Mutating a minibinder against a pentapeptide repeat protein

The target is a pentapeptide repeat-containing protein from Cyanobacteriota.

Target sequence: MGWRIFVTVLWLGWFWLVGSVPATAANLRAVVYYTQTHRCRGCDLSRANLMARDLSWSFLLTANLQQADLRGSNLSHSNLSWARLNGVELRQGNLSASKLLFANLQGANLQGVNFQGANLNSADLRGADVQGVNWRDADVNFADLRGAHSLSVADFQKAQNWETAMLDPEVKQ

Starting minibinder: EDEADKILFQLIKSAERAKGKDAKKAIEEFINAAENKKYPLEVRKKAADAAKILVERIPGLDEETVKKVEEILKKVAKE

This is the structural model for those sequences.
């Protein structure tokens, strides 16, 4: 208790003394805590560098991950429901068995992402790049993929409830 | 905090049970959560937004349900 609390207080005091905190400096406290604990409910991890990490079993309910770099990271079994993942860089990431209900993935780079068994119910993937995504057994009920790039219809149909997803008209023909 | 998370988990479970065309029950639970003034504002706003998402995506919903969601969105937006 003593030493860890003491260090935390001094770090917060440093921000207070320096004045305005740059966006990247404000993220540093959250990034350190998150990578140590795998917990960051409702926190600000926007633009964070979280590349190539084992972040499995994370609790990220309502977290802000806008434009974060998660390339090659393992987020399997994580709860990202209601998370803001707009413009996130997730190429080759593992999100298998994760929960992404109501997550905002607009404009995300999801090339090669593993969504096997993930729950994407009502997620927003408009404008995302989904080339090479593994959809097998993912639940995409009411997910929005209008304007998604490089969607493979054959691969997407391996998801559960793909019929109710919002797709561009030319994909549904 | 823990209270907000518990409510959000309940809403997640409602959405998971409402797969396919039969999602009206989930919408009603989201409406109830958005109207509950004992819940944190963050939770009420997310419940209202979730209800809006489902109303926009599910065909064949009755007009009263759609109207309730529109009214709640307006109320919560003013907060």
């Amino acid at each position: 208790m003593g030493w860890r609390i003491f260090v935390t207080v001094l770090w917060l005091g440093w921000f207070w003394l320096v004045g305005s905190v740059p966006a990247t400096a404000a993220n540093l406290r959250a990034v350190v805590y998150y990578t140590q604990t795998h917990r960051c409910r409702g926190c600000d991890l926007s633009r964070a560098n979280l590349m190539a990490r084992d972040l499995s079993w994370s609790f990220l309910l309502t977290a802000n991950l806008q434009q974060a770099d998660l390339r090659g990271s393992n987020l399997s079994h994580s709860n990202l429901s209601w998370a803001r993942l707009n413009g996130v860089e997730l190429r080759q990431g593992n999100l298998s068995a994760s929960k992404l209900l109501f997550a905002n993935l607009q404009g995300a780079n999801l090339q090669g992402v593993n969504f096997q068994g993930a729950n994407l119910n009502s997620a927003d993937l408009r404008g995302a790049d989904v080339q090479g995504v593994n959809w097998r057994d993912a639940d995409v009920n009411f997910a929005d993929l209008r304007g998604a790039h490089s969607l493979s219809v054959a691969d997407f149909q391996k998801a559960q409830n793909w019929e109710t997803a919002m797709l561009d008209p030319e994909v549904k023909q | 905090e823990d209270e907000a998370d518990k409510i959000l988990f309940q809403l997640i479970k409602s959405a998971e049970r409402a797969k396919g065309k039969d999602a009206k029950k989930a919408i009603e639970e989201f409406i109830n959560a958005a109207e509950n003034k004992k819940y944190p504002l963050e939770v009420r706003k997310k419940a209202a937004d979730a209800a809006k998402i489902l109303v926009e995506r599910i065909p064949g919903l009755d007009e009263e349900t759609v109207k309730k969601v529109e009214e709640i969105l307006k109320k919560v937006a003013k907060e």

All structures and binding effects described here are computed predictions, not measurements.

The first mutant changes binder Ile12 to Met in helix 1, and predicted binding is stronger than for the starting design. Isoleucine lies against target Ser81 and Leu101, while methionine keeps both and also reaches Trp82. Its longer, flexible side chain probably fits better against the aromatic ring. This mutant becomes the running best.

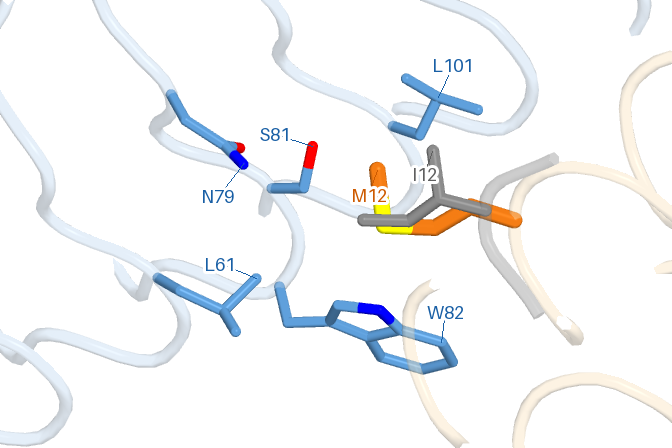
Ile12 to Met, with the old side chain in gray, the new one in orange, and target Leu61, Asn79, Ser81, Trp82 and Leu101 in blue. Here and below, any dashes link polar atoms that lie close in one sampled model; the text goes by what most predictions agree on, which may be fewer bonds.

Ile58 to Val, in the loop after the binder's helix 3, ranks higher than the running best and is kept. Either side chain rests on target Phe142. With valine, binder Leu54 also meets that ring, and the backbone of binder Ala18 gains a hydrogen bond to target Asn141. The smaller residue may let its neighbors settle closer to the target.

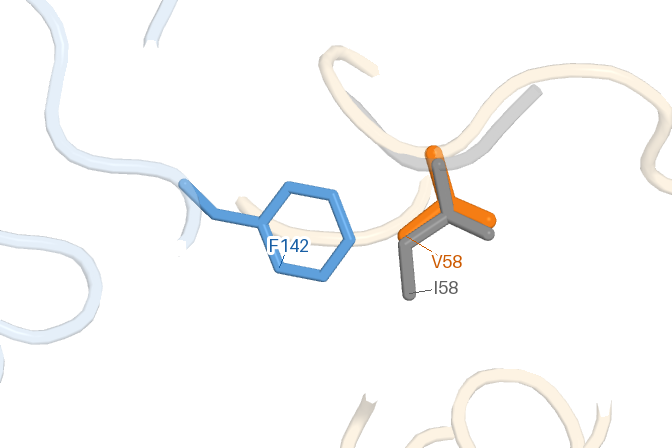
Ile58 to Val, beside target Phe142.

With Phe9 to Arg in helix 1, predicted affinity is lower. Phenylalanine sits against target Phe59, which arginine only grazes, and binder Lys19 loses its hydrogen bond to target Asn161. A flexible, charged side chain seems a poor substitute for a ring on this nonpolar patch. Phe9 stays.

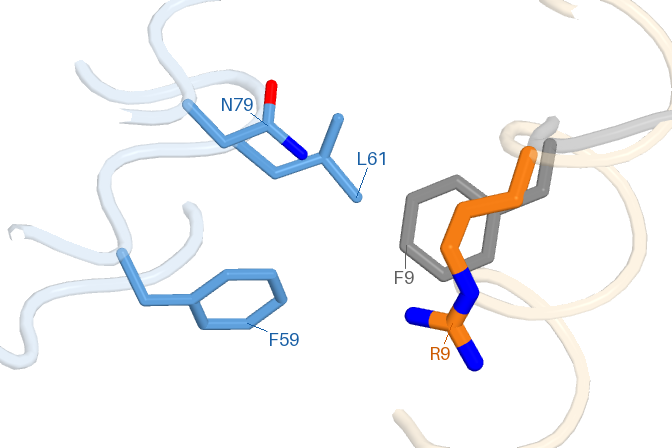
Phe9 to Arg, with target Phe59, Leu61 and Asn79.

Leu11 to Ala, also in helix 1, makes predicted binding much weaker and is dropped. Leucine only brushes target Trp82, and alanine has no lasting contact. The larger losses lie elsewhere: binder Asp5 leaves target Leu61, binder Phe9 leaves target Phe59, and the salt bridge from binder Glu42 to target Arg41 breaks. Leu11 may therefore help hold this end of the binder in position.

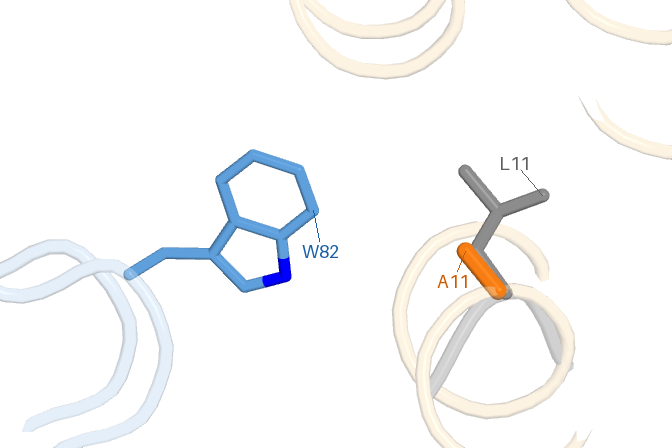
Leu11 to Ala, near target Trp82.

The mutant carrying Glu42 to Met in helix 3 ranks lower. Glutamate forms a salt bridge with target Arg41, whereas neutral methionine finds no regular partner on the target. Binder Leu54 also slips off target Phe142. Losing the charge pair is the likeliest cause, and the running best keeps Glu42.

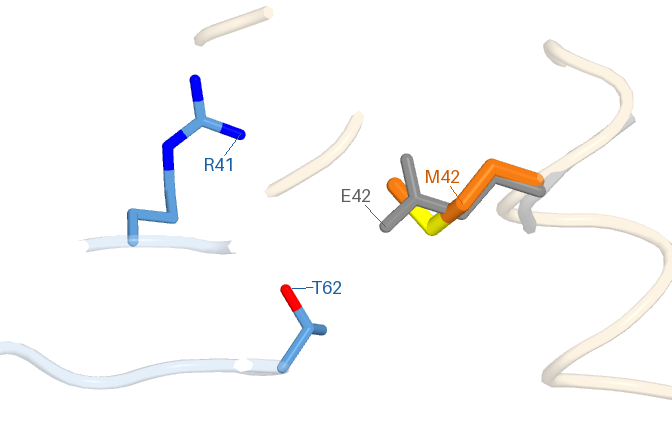
Glu42 to Met, with target Arg41 and Thr62.

For Ala50 to Pro in helix 3, predicted binding is weaker. Alanine contacts target Phe102, and proline adds Trp82. The backbone of binder Lys46 gains a hydrogen bond to that tryptophan, and binder Arg57 gains a salt bridge with target Asp144. However, binder Ile53 leaves Phe102, and hydrogen bonds disappear from binder Lys19 to target Asn161 and from Arg57 to the backbone of target Ser122. Proline lacks the amide hydrogen a helix relies on, so distortion may outweigh the gains. It is not kept.

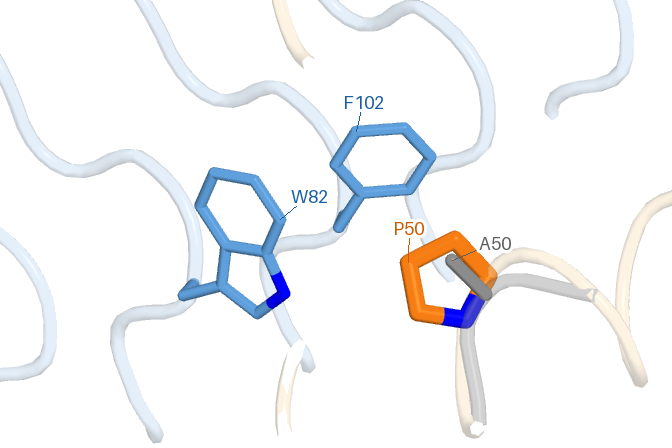
Ala50 to Pro, with target Trp82 and Phe102.

Lys19 to Leu, in the loop after helix 1, ranks far lower and is discarded. The hydrogen bond to target Asn161 gives way to contact with target Asn121. Binder Ala15 loses its backbone hydrogen bond to Asn121 and its contact with target Phe102, while binder Asp5 leaves target Leu61. New contacts from binder Glu16, Phe30 and Leu54 to target Lys99, Trp82 and Phe102, respectively, do not compensate. Leucine may be nudging helix 1 out of place.

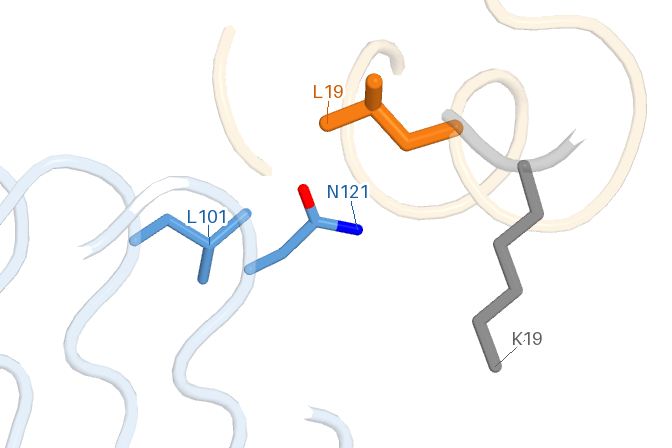
Lys19 to Leu, with the old binder laid onto the new pose and target Leu101 and Asn121 drawn.

Combining Asp5 to Gln with Leu8 to Val in helix 1 gives much lower predicted affinity. Aspartate forms a salt bridge with target Arg41 and contacts Leu61, but glutamine only skims that area. Valine keeps leucine's contact with target Trp82 and adds Leu61. Binder Phe9 leaves target Phe59, and binder Ala15 and Glu16 lose their hydrogen bonds to target Asn121 and Asn119, despite gains at target Lys99 and Phe102. The missing charge may contribute, but the two mutations cannot be judged separately. Neither is kept.

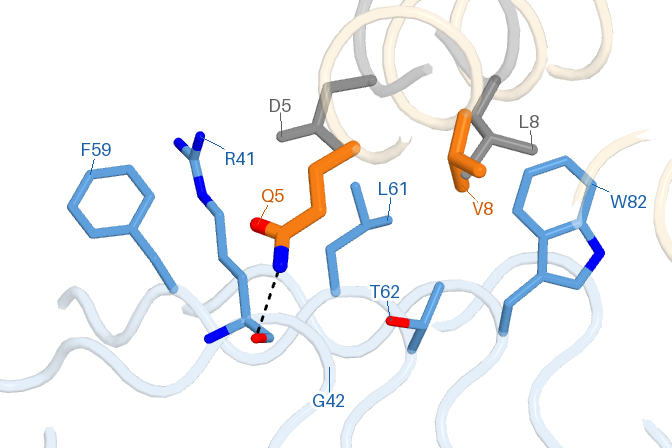
Asp5 to Gln and Leu8 to Val, with target Arg41, Phe59, Leu61, Thr62 and Trp82.

Lys46 to Tyr together with Ala50 to Ser, both in helix 3, gives stronger predicted binding. Tyrosine covers target Thr62 and Trp82, as lysine does. Serine preserves the contact with target Phe102 and adds a hydrogen bond to Trp82. A ring and a small hydroxyl-bearing residue could both suit the tryptophan, so neither takes sole credit. Target Lys99 now touches binder Met12 and forms a salt bridge with binder Glu16, which leaves target Leu101. Binder Leu54 shifts from target Phe142 to Phe102. The bond from binder Lys19 to target Asn161 vanishes, suggesting it is dispensable. Both mutations join the running best.

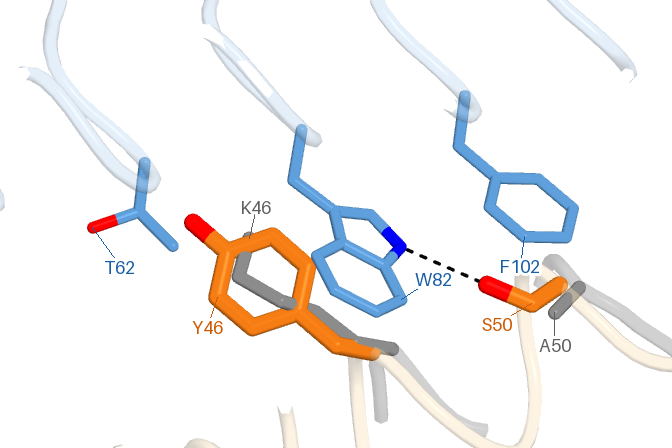
Lys46 to Tyr and Ala50 to Ser, with target Thr62, Trp82 and Phe102.

Lys6 to Arg in helix 1, paired with Lys75 to Ala in helix 4, ranks about level with the running best. Neither position engages the target consistently, before or after. The salt bridge from binder Glu16 to target Lys99 disappears at no evident cost. Neither mutation is carried forward.

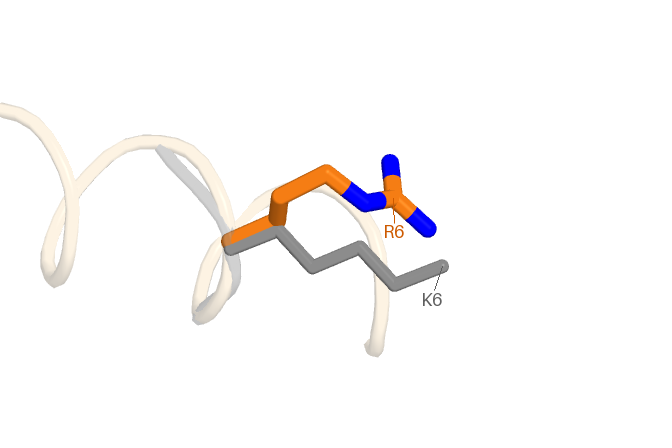
Lys6 to Arg, with no target residue close enough to draw.

With Glu16 to Asn in helix 1 and Leu54 to Gln in helix 3, predicted binding is much weaker, and both are dropped. Asparagine retains the hydrogen bond to target Asn119 but loses the salt bridge with Lys99. Glutamine stays against target Phe102 and adds a hydrogen bond to Ser122. Since the previous mutant loses the same bridge harmlessly, the contacts do not readily explain the drop. Partly burying a polar amide in place of leucine may be costly, but that mutation is not tested alone.

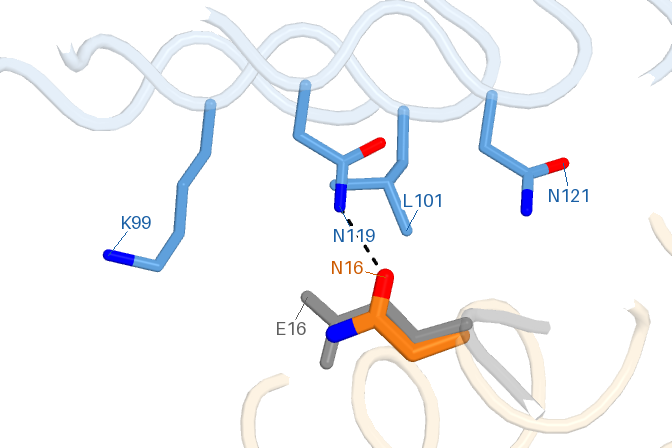
Glu16 to Asn, with target Lys99, Leu101, Asn119 and Asn121.

Pairing Lys6 to Arg with Ala33 to Ile in helix 2 leaves predicted affinity essentially unchanged. Neither the old nor the new side chains hold a contact with the target. Binder Leu11 settles against target Trp82, while binder Glu16 again loses its bridge to target Lys99. The running best stays as it is.

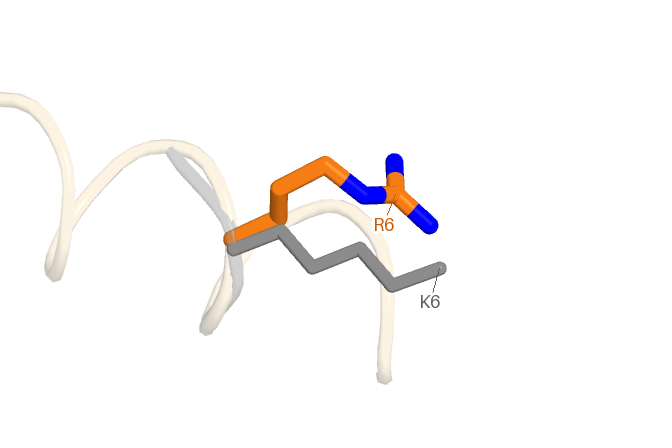
Lys6 to Arg, with no target residue within drawing range.

Asp5 to Met, alone in helix 1, ranks far lower and is rejected. Methionine lies against target Arg41 but cannot form aspartate's salt bridge, and the contact with target Leu61 is lost too. This single mutation shows that the position matters in the model, and suggests that nonpolar contact with the arginine cannot replace charge pairing.

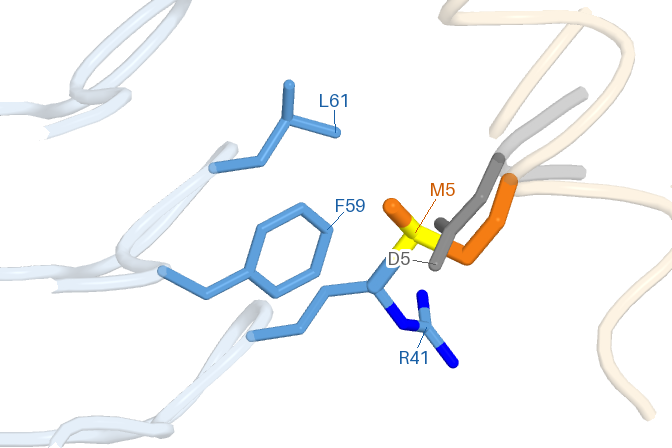
Asp5 to Met, with target Arg41, Phe59 and Leu61.

For Ala4 to Trp with Asp5 to Glu, both in helix 1, predicted affinity is much lower. Alanine scarcely reaches target Arg41, whereas tryptophan leans on Arg41 and Thr62. Glutamate keeps the negative charge but touches Arg41 without a salt bridge and loses target Leu61. Binder Glu42 also loses its bridge to Arg41, and binder Phe9 leaves target Phe59. The bulky ring, the longer acid or both may upset the geometry around the arginine. Neither is kept.

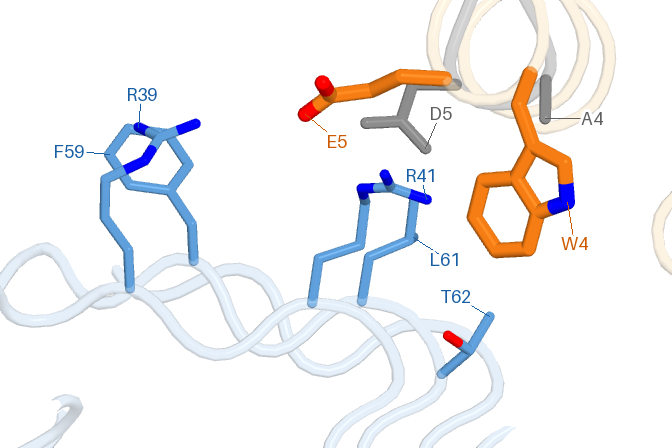
Ala4 to Trp and Asp5 to Glu, with target Arg39, Arg41, Phe59, Leu61 and Thr62.

Ala18 to Lys, in the loop after helix 1, weakens predicted binding. Alanine's backbone forms a hydrogen bond to target Asn141, which lysine only brushes. Added contact between binder Asp5 and target Arg41 does not make up for it. A small side chain probably lets the loop approach closely, and Ala18 stays.

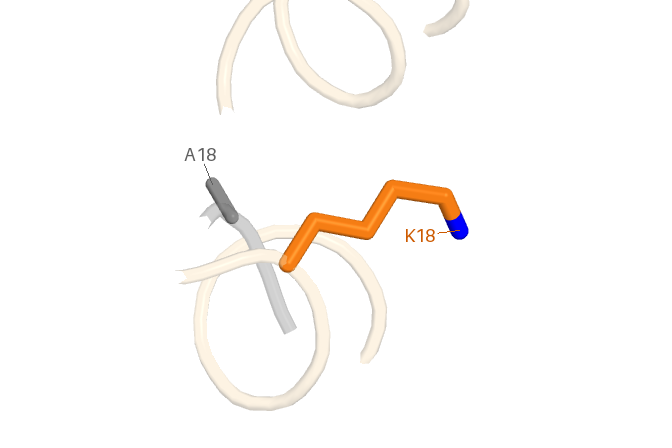
Ala18 to Lys, with no target residue near enough to show.

Lys75 to Ala on its own ranks about the same and is not adopted. This helix 4 position has no persistent target contact with either side chain. Binder Glu16 trades its salt bridge with target Lys99 for contact with Leu101, with no clear effect.

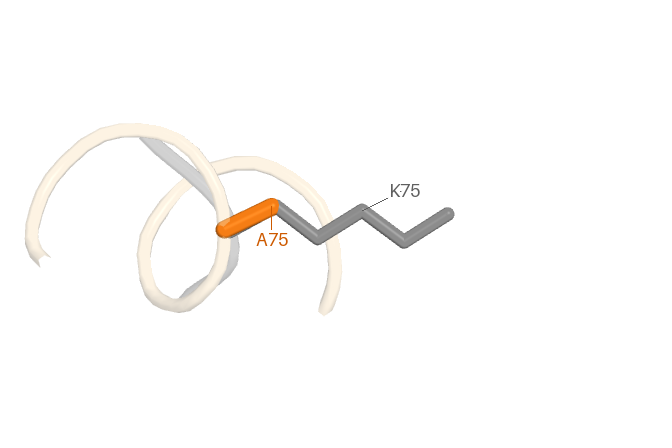
Lys75 to Ala, with no target residue close enough to appear.

Phe9 to Met in helix 1 with Arg57 to His in helix 3 gives weaker predicted binding. Methionine keeps little of phenylalanine's contact with target Phe59. Like arginine, histidine rests against target Phe142 and Met166 and bonds to the Phe142 backbone, but it loses the hydrogen bonds to the backbones of target Ser122 and Ala123, probably for lack of reach. Gains elsewhere, including a salt bridge from binder Lys19 to target Asp139, fall short. Either mutation could be responsible, and both are dropped.

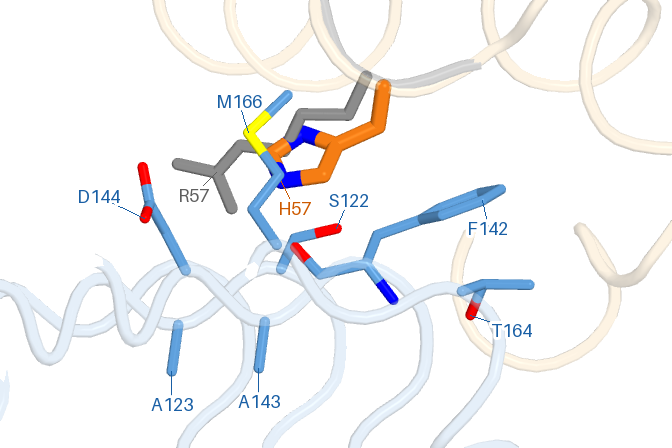
Arg57 to His, with target Ser122, Ala123, Phe142, Asp144 and Met166.

The best design overall carries Ile12 to Met, Lys46 to Tyr, Ala50 to Ser and Ile58 to Val. It ranks far higher than the start, and its interface is predicted with confidence.

Final minibinder: EDEADKILFQLMKSAERAKGKDAKKAIEEFINAAENKKYPLEVRKYAADSAKILVERVPGLDEETVKKVEEILKKVAKE

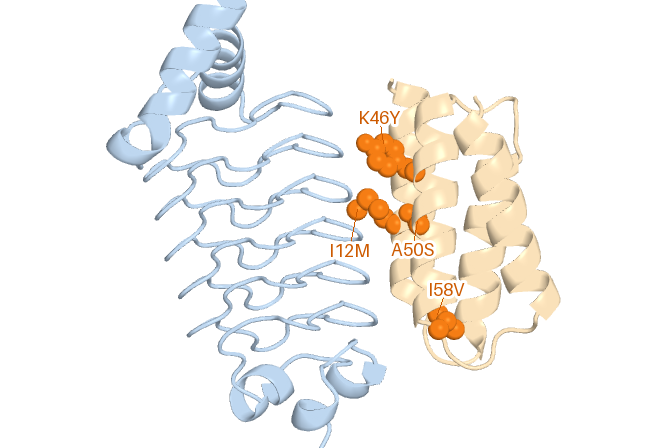
The whole final complex, with the target in pale blue, the binder in pale orange and the side chains that differ from the start as orange spheres.

Against this target, the predictions favor a binder that covers the aromatic residues of the target's loops with well-fitted, mostly nonpolar side chains. Target Phe59 takes a ring at binder position 9. Target Trp82 is met by binder Leu8, a flexible Met12, and an aromatic Tyr46 with a small, hydrogen-bonding Ser50, the last two favored as a pair. Binder Ala15, Phe30, Ile53 and Leu54 surround target Phe102, and a compact valine at binder position 58 suits target Phe142.

Around this surface, the predictions favor specific polar partners. Binder Asp5 and Glu42 supply acids for target Arg41, and a long Arg57 reaches the target backbone at Ser122, Ala123 and Phe142. Small binder residues at 15 and 18 offer their backbones to target Asn121 and Asn141. Binder Glu16 bonds to target Asn119, while its bridge to Lys99 appears optional. Binder Leu11 and Lys19 are worth retaining despite little direct contact.

In the binder, the predictions argue against removing the acids at 5 and 42, placing long, charged residues at 9 or 18, or putting proline at 50. Trp4 with Glu5, Asn16 with Gln54, and Met9 with His57 are disfavored as pairs, and the mutations tried at 6, 33 and 75 bring no predicted gain.